User: The target is an ester cyclase from Pseudonocardiaceae.

Target sequence: MSEENIELVRFVTEEGLNKGNLGFINDVFADDYEVHTAGLQLPKGPTAFKMAVEFWKRAFPDFTCGIQEMFAAGDLVGLRFRTTGTHTGPLMWMPPTHGTFVVEGVDLHRVRDGKVTESWISDDFPRILFELGIVEEPKPPVGAGGPPQGVAIPEAKAS

Starting nanobody, numbered sequentially: QVQLQESGGGLVQAGGSLRLSCAASGSLSGISVMGWYRQAPGKQRELVAAITRRGRTYYANSVKGRFTISRDNAANTVYLQMNSLKPEDTAVYYCNVRKGYEYSDSEEYWGQGTQVTVSS

Folding the sequences together gives this model.
């Protein structure tokens, strides 16, 4: 049961996401599959996974989700991963930067009756944008550059 | 290392059948998935069917109901029974084996490929 669920999530990650092979997704995703990810509004069902893979592979044809750890608790499978990619295609409306990224993330998947029914995706997309140089990473104030964090007066600042 | 020996390809008329075999040898501990991929000229390699150590099967939508994957664990051999073949099934078919299940990416091993040609 738990080992079978881990096996399924590993197969989906390696075959679907990493290799881009989508011909099996109706066998492994529930018809009412829901995916929760910031910034994307995806349909229910296996099409959501197809759209997510196409999003990543369009911008990063070499996109790879490297599995670092997996565990199961009941019908949930936890996955810690490290993603890599080279920005050689368009990312939404942004042209390729030809930069690379190496970013860690975590996902949680619910598996019932041998199918993935729900996923919570946390892939640290802002970090990818920072590493590609698309968005400048905010820096905390330090030393001579600004006030110490945590000592700002919250209510007074609103005045 | 894992070595893969494929057999059973060939020329067949549409509606016919073929059975592919792939025997694995070498360092076989840790094999988790065995499967078949195919590649037609000018197309990307695609998954046809896979079978796990525990016997769960996966099929591409294009072959579901026509193809059956099975494995003989004692012989470390995976089979692909291909029925009701169509010209669009014409491709080089590759055996694939994956090892590793725990904390690292799977290791993959590929056969040399066997040509399947389906004529009208």
């Amino acid at each position: 049961m738990s080992e079978e669920n881990i096996e399924l999530v590993r197969f989906v990650t390696e075959e679907g996401l990493n290799k881009g092979n989508l011909g099996f997704i109706n066998d492994v995703f529930a018809d009412d599959y829901e995916v929760h990810t910031a910034g994307l509004q995806l349909p229910k069902g296996p099409t959501a996974f197809k759209m997510a893979v196409e999003f990543w592979k369009r911008a990063f044809p070499d996109f790879t989700c490297g599995i670092q750890e997996m565990f199961a608790a009941g019908d949930l499978v936890g996955l810690r991963f490290r993603t890599t990619g080279t920005h050689t295609g368009p990312l939404m409306w942004m042209p390729p930067t030809h930069g690379t990224f190496v970013v860690e993330g975590v996902d949680l998947h619910r598996v019932r009756d041998g199918k993935v029914t729900e996923s919570w995706i946390s892939d640290d997309f802002p970090r990818i944008l920072f590493e590609l140089g698309i968005v400048e990473e905010p820096k905390p104030p330090v030393g001579a550059g600004g006030p110490p964090q945590g000592v700002a007066i919250p209510e007074a600042k609103a005045s | 290392q894992v070595q893969l020996q494929e057999s059973g390809g060939g020329l067949v008329q549409a509606g016919g059948s073929l059975r592919l075999s792939c025997a694995a040898s070498g360092s076989l501990s840790g094999i988790s998935v065995m499967g078949w991929y195919r590649q037609a000229p000018g197309k990307q390699r695609e998954l046809v069917a896979a079978i796990t150590r525990r016997g769960r099967t996966y099929y591409a939508n294009s072959v579901k109901g026509r193809f059956t994957i099975s494995r003989d664990n004692a012989a470390n051999t995976v089979y692909l029974q291909m029925n009701s073949l169509k010209p669009e099934d014409t491709a080089v078919y590759y055996c694939n084996v994956r090892k590793g299940y725990e904390y690292s990416d799977s290791e993959e091993y590929w056969g040399q490929g066997t040509q399947v040609t389906v004529s009208s």

Expert: Every structure here, and every gain, loss or tie in binding, is a computed estimate rather than a measurement.

User: The first trial changes the binder's arginine 98 to isoleucine and tyrosine 103 to leucine, both in CDR3. Arg98 forms salt bridges with the target's Glu14 and Glu15, while Tyr103 grazes its Ile67 and Gln68. Would predicted binding be unaffected?

Expert: No, it drops sharply. Ile98 only brushes the target's Glu15, and Leu103 has no stable contact. Removing a positive charge beside acidic residues is a likely cause, though the replacements are not tested separately.

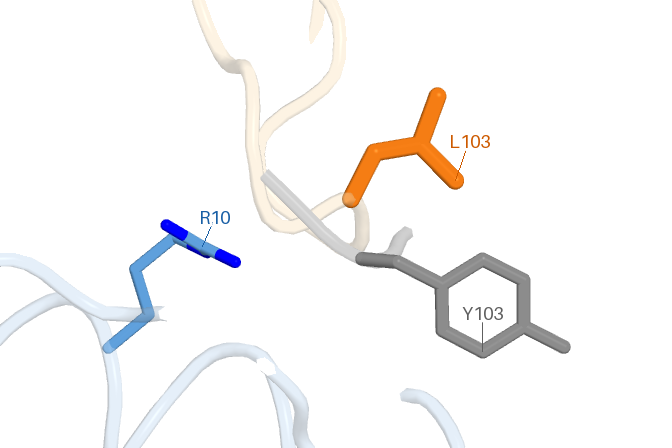
Tyrosine 103 to leucine near the target's Arg10, with the old binder overlaid on the new pose (old side chain gray, new orange, target blue). Each close-up shows one of several predicted models, with close polar atoms joined by dashes; the description keeps to bonds found in a majority of the models.

User: Next come asparagine 96 to proline and serine 104 to valine. Asn96 skims the target's Lys19, and the Ser104 backbone hydrogen-bonds to its Arg10. Does this disrupt the modelled association?

Expert: Yes, severely, and no reliable pose emerges. Proline may distort the base of CDR3, but valine could also contribute.

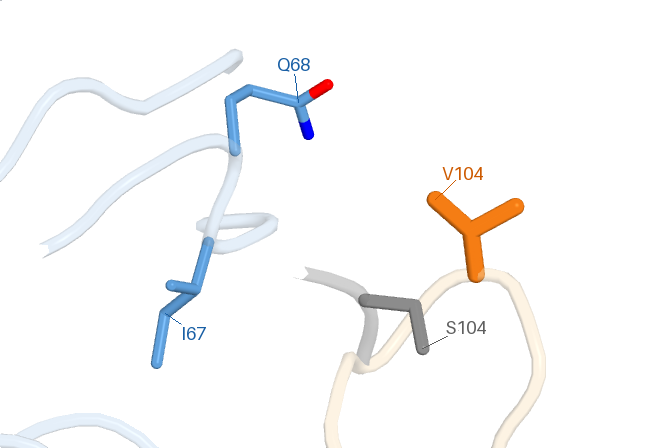
Serine 104 to valine, overlaid on the earlier pose, with the target's Ile67 and Gln68.

User: Take tyrosine 59 to proline in CDR2, with serine 104 to arginine. Tyr59 lightly touches the target's Gly23, Phe24 and Asp27, and Ser104 has that backbone bond to Arg10. True or false: this costs predicted binding.

Expert: False; predicted binding improves, and this becomes the baseline. Pro59 grazes the target's Gly23, and Arg104 keeps the backbone bond. The binder's Arg98 now packs against the target's Phe11, and its Glu102 pairs backbone to backbone with the target's Met70. The loop may sit better, but neither replacement can take sole credit.

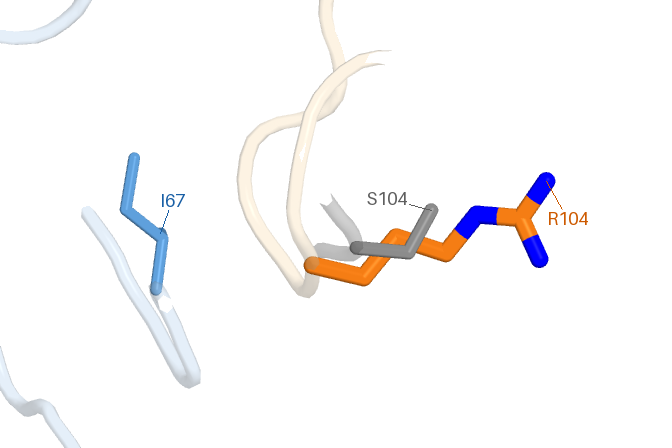
Serine 104 to arginine, with the target's Ile67.

User: What about arginine 104 to alanine with aspartate 105 to tryptophan? Arg104 bonds to the target's Arg10. Asp105 lies near its Glu14, rests on Gly66 and hydrogen-bonds to the Ile67 backbone. Is the predicted binding tighter or looser than the baseline's?

Expert: Looser. Trp105 lies against the target's Thr64 and Gly66, but the hydrogen bonds from both replaced positions vanish. Added bulk apparently does not make up for them.

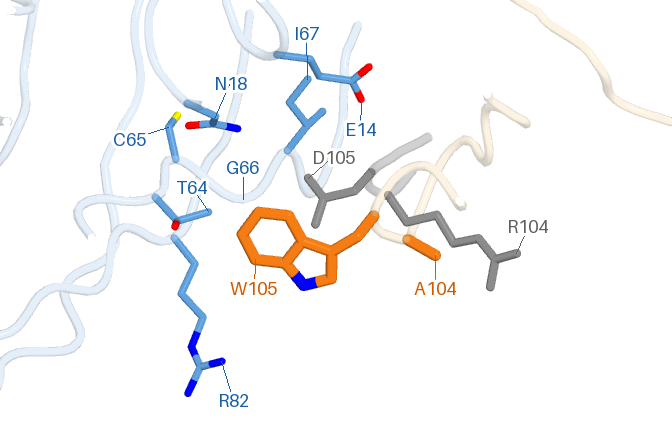
Arginine 104 to alanine and aspartate 105 to tryptophan, with target residues including Glu14, Thr64, Gly66 and Ile67.

User: The binder's Ser106 hydrogen-bonds to the target's Glu14 through both backbone and side chain. Is serine 106 to glycine a predicted upgrade or downgrade?

Expert: A downgrade. Gly106 makes no lasting contact. Glycine lacks the hydroxyl and adds flexibility, which probably explains why the backbone bond goes too.

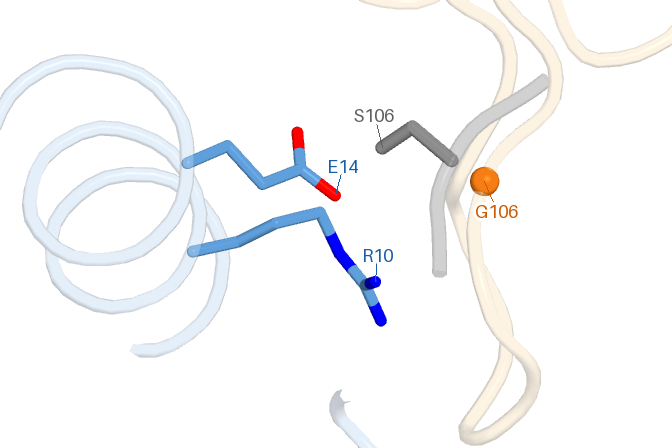
Serine 106 to glycine, with the target's Arg10 and Glu14.

User: The binder's Tyr58 packs against the target's Leu8, Phe11 and Val28. True or false: with tyrosine 58 to glutamine, it is predicted to bind less tightly than the baseline.

Expert: True, much less tightly. Gln58 still reaches the target's Phe11 and Val28 but loses Leu8. A slim polar side chain probably covers this hydrophobic patch less well than an aromatic ring.

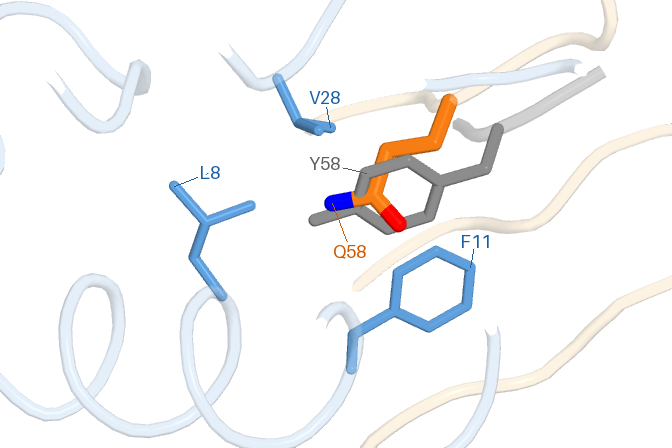
Tyrosine 58 to glutamine, with the target's Leu8, Phe11 and Val28.

User: Now tyrosine 103 to lysine and glutamate 108 to arginine. Tyr103 brushes the target's Ile67 through Glu69, and Glu108 forms a salt bridge with its Lys19. Is it true that predicted binding stays the same?

Expert: No, it falls steeply. Neither new residue holds a contact, the pose shifts, and the binder's Tyr37 loses its hydrogen bond to the target's Lys19. Reversing the charge opposite that lysine is a plausible cause, though Lys103 may share the blame.

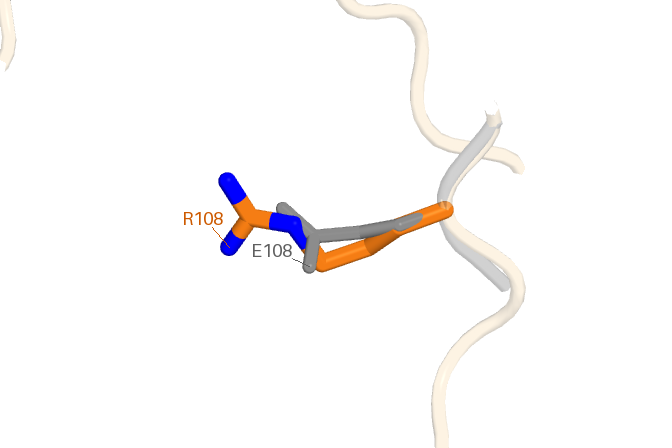
Glutamate 108 to arginine, with the old binder overlaid on the new pose and no target residue near enough to draw.

User: The binder's Gly100 only grazes the target's Arg10. Does glycine 100 to valine disrupt the predicted association?

Expert: No, it is essentially unaffected, and the baseline stays. Val100 packs against the target's Arg10, but the binder's Tyr101 and Glu102 lose their backbone bonds to the target's Arg10 and Met70, respectively. The effects may cancel.

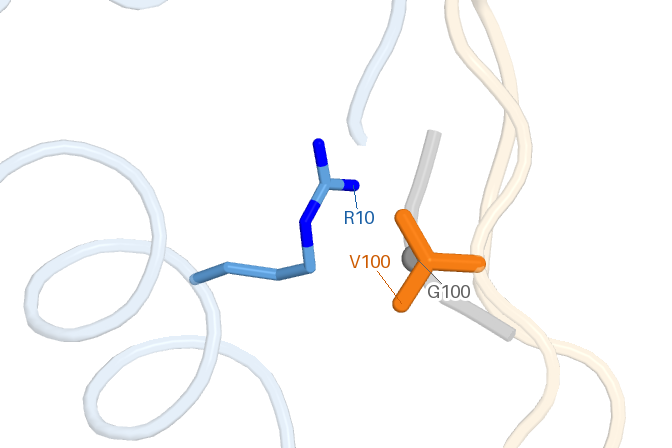
Glycine 100 to valine, with the target's Arg10.

User: The binder's Pro59 just skims the target's Gly23. True or false: proline 59 to leucine would cost some predicted binding.

Expert: False; modelled binding is retained, and the baseline keeps proline. Leu59 only brushes the target's Phe24 and Asp27, suggesting a peripheral position that does not need proline's rigidity.

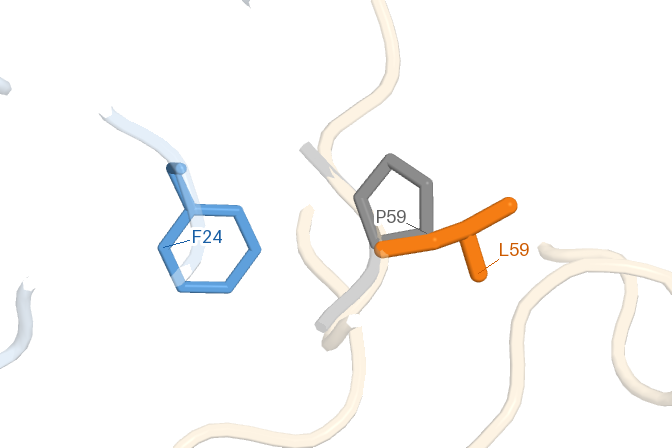
Proline 59 to leucine, with the target's Phe24.

User: The next trial is tyrosine 103 to aspartate. Tyr103 lightly touches the target's Ile67, Gln68 and Glu69. Is the variant modelled as a tighter or looser binder?

Expert: Tighter, so it becomes the baseline. Asp103 grazes the same residues, so its own contacts do not explain the gain. The binder's Glu102 now packs on the target's Ile6, and its Thr52 on the target's Glu7, hinting at an indirect effect.

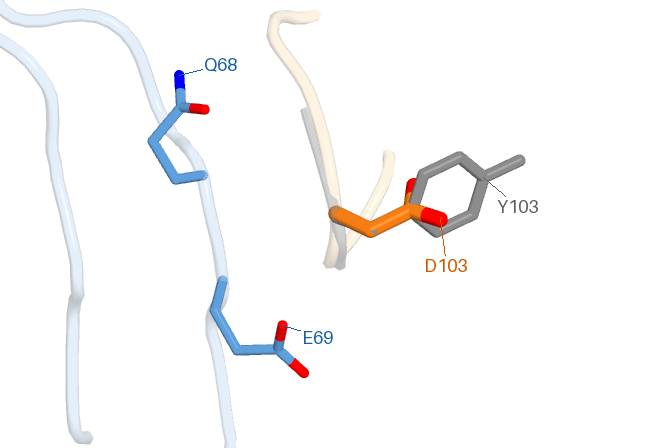
Tyrosine 103 to aspartate, with the target's Gln68 and Glu69.

User: Consider proline 59 to lysine with aspartate 103 to alanine. Pro59 brushes the target's Gly23 and Asp27, and Asp103 its Ile67 through Glu69. Is that an upgrade or a downgrade in predicted binding?

Expert: A large downgrade. Lys59 gains a backbone hydrogen bond to the target's Asp27 and Ala103 makes only glancing contacts, while the binder's Glu102 lets go of the target's Ile6 and Met70. CDR3 may be less well seated, but the responsibility cannot be pinned on either replacement.

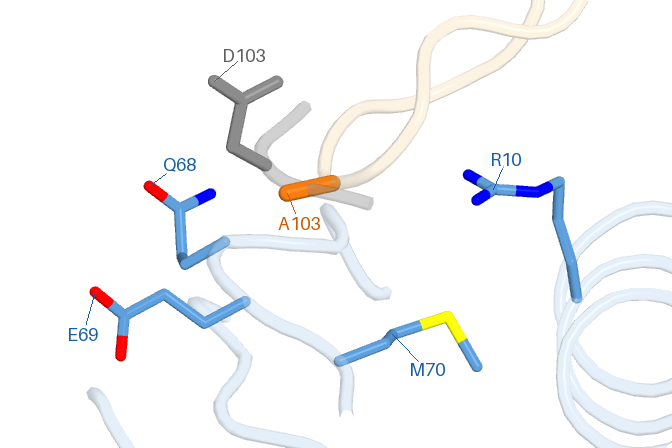
Aspartate 103 to alanine, with the target's Arg10, Gln68, Glu69 and Met70.

User: The binder's Tyr101 hydrogen-bonds through its backbone to the target's Arg10. True or false: tyrosine 101 to valine gives weaker predicted binding than the baseline.

Expert: True, it is weaker. Val101 keeps that bond, but the neighbouring Glu102 loses its hold on the target's Ile6 and Met70. Valine, branched close to the backbone, may favor a different loop shape.

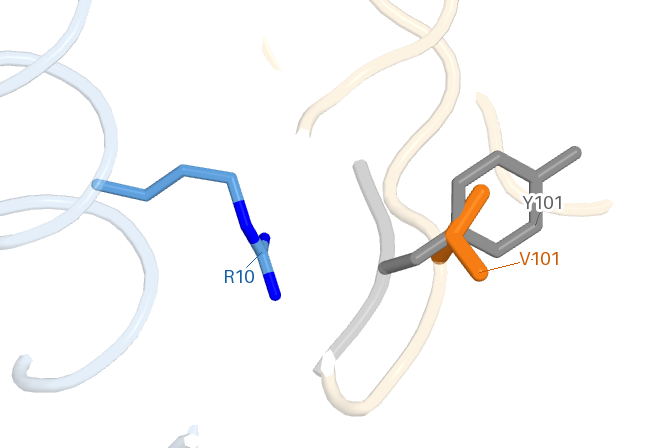
Tyrosine 101 to valine, with the target's Arg10.

User: Then there is serine 32 to aspartate in CDR1, with alanine 50 to aspartate in CDR2. Ser32 skims the target's Glu7, and Ala50 packs against its Phe11. Would these leave predicted binding unchanged?

Expert: No, it drops heavily, with no dependable pose. Burying a charge against the target's Phe11 is probably costly, and Asp32 could repel its Glu7. Either or both may be responsible.

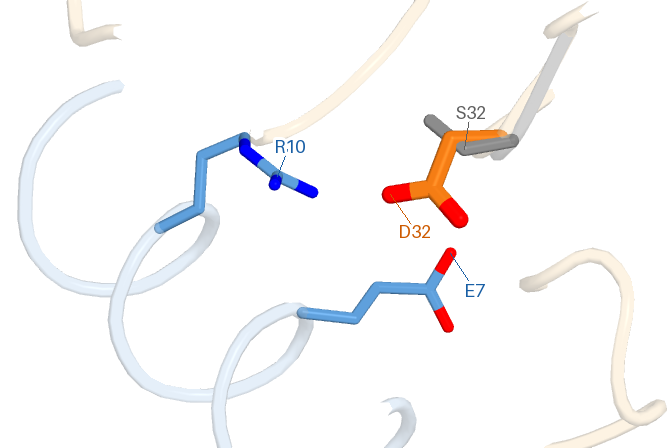
Serine 32 to aspartate, overlaid on the earlier pose, with the target's Glu7 and Arg10.

User: The binder's Val33 rests against the target's Glu7 and Phe11. Does valine 33 to proline disrupt the computed association?

Expert: Yes, badly. Pro33 scarcely reaches the target's Phe11, and the binder's Arg98 loses both its packing there and its salt bridge to the target's Glu15. Valine seems to support the fit around Phe11, and proline may also distort the backbone.

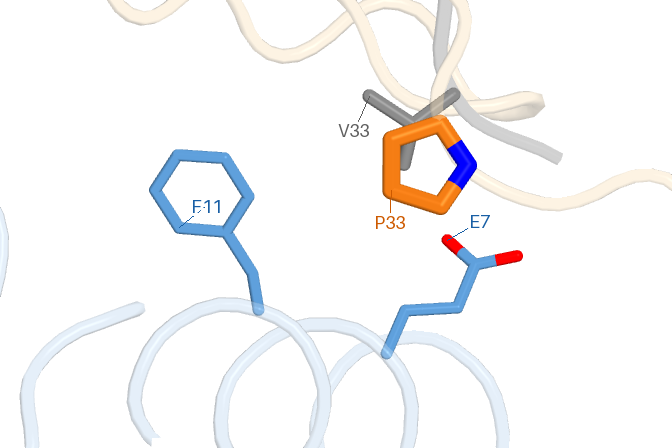
Valine 33 to proline, with the target's Glu7 and Phe11.

User: In CDR2, take threonine 52 to glutamate and arginine 53 to tyrosine. Thr52 packs on the target's Glu7, and Arg53 forms a salt bridge with its Glu3. True or false: predicted binding suffers.

Expert: False; the model shows a gain, making this the baseline. Glu52 packs on the target's Glu7 despite their like charges, and Tyr53 has no persistent contact. The binder's Arg54, however, now packs against the target's Glu3 and Glu7 and gains a salt bridge to Glu7. That rearrangement may explain the gain, though neither replacement is isolated.

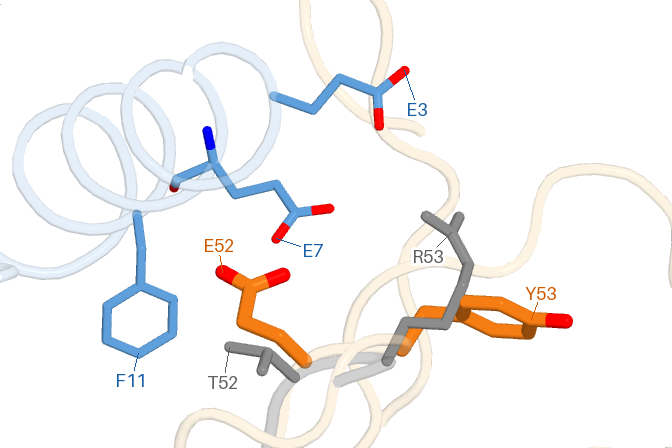
Threonine 52 to glutamate and arginine 53 to tyrosine, with the target's Glu3, Glu7 and Phe11.

User: The binder's Tyr58 now covers the target's Leu8, Phe11, Phe24 and Val28. Is tyrosine 58 to lysine predicted to bind more tightly or more loosely?

Expert: Far more loosely, and no trustworthy pose is found. As with glutamine, replacing the ring with a flexible, polar-tipped side chain appears to suit this greasy surface poorly.

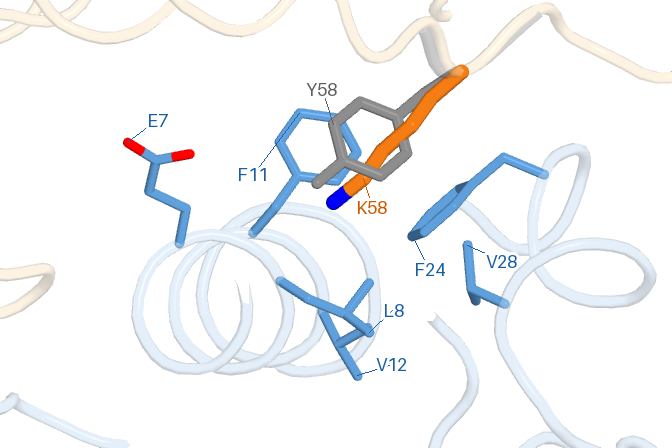
Tyrosine 58 to lysine, overlaid on the earlier pose, with target residues including Leu8, Phe11, Phe24 and Val28.

User: Which design is best overall, and what does this target want?

Expert: The best carries threonine 52 to glutamate, arginine 53 to tyrosine, tyrosine 59 to proline, tyrosine 103 to aspartate and serine 104 to arginine. It is predicted to bind far better than the starting design, with a confidently modelled interface.

Its sequence is: QVQLQESGGGLVQAGGSLRLSCAASGSLSGISVMGWYRQAPGKQRELVAAIEYRGRTYPANSVKGRFTISRDNAANTVYLQMNSLKPEDTAVYYCNVRKGYEDRDSEEYWGQGTQVTVSS

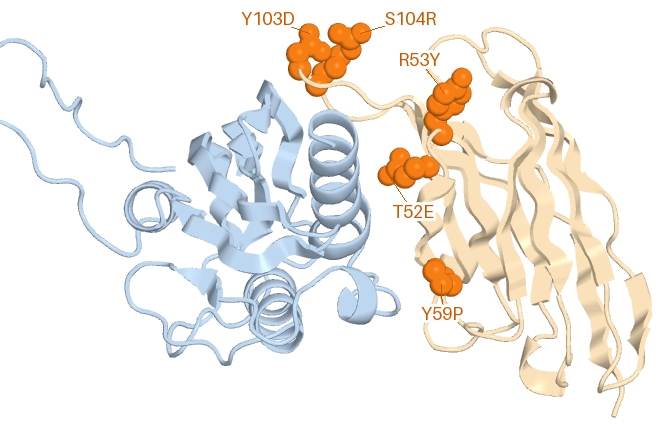
The whole complex, with the target pale blue, the binder pale orange and side chains that differ from the start as orange spheres.

The predictions favor hydrophobic cover around the target's Phe11, supplied by the binder's aromatic Tyr58 and compact Val33 and Ala50. Around that patch they favor complementary charges: the binder's Arg54 facing the target's Glu3 and Glu7, Arg98 facing Glu14 and Glu15, and Glu108 facing Lys19. The framework's Tyr37 adds hydrogen bonds to the target's Glu15 and Lys19.

In CDR3, they favor Ser106 hydrogen-bonding to the target's Glu14, Asp105 reaching its Ile67 backbone, and tyrosine at 101 and aspartate at 103, perhaps for loop shape. Binder position 59 tolerates leucine, and position 100 valine.

They disfavor glutamine or lysine at binder position 58, proline at 33, valine at 101 and glycine at 106. On evidence from paired replacements only, they also argue against a charge at 50, proline at 96 and breaking the salt bridges at 98 and 108.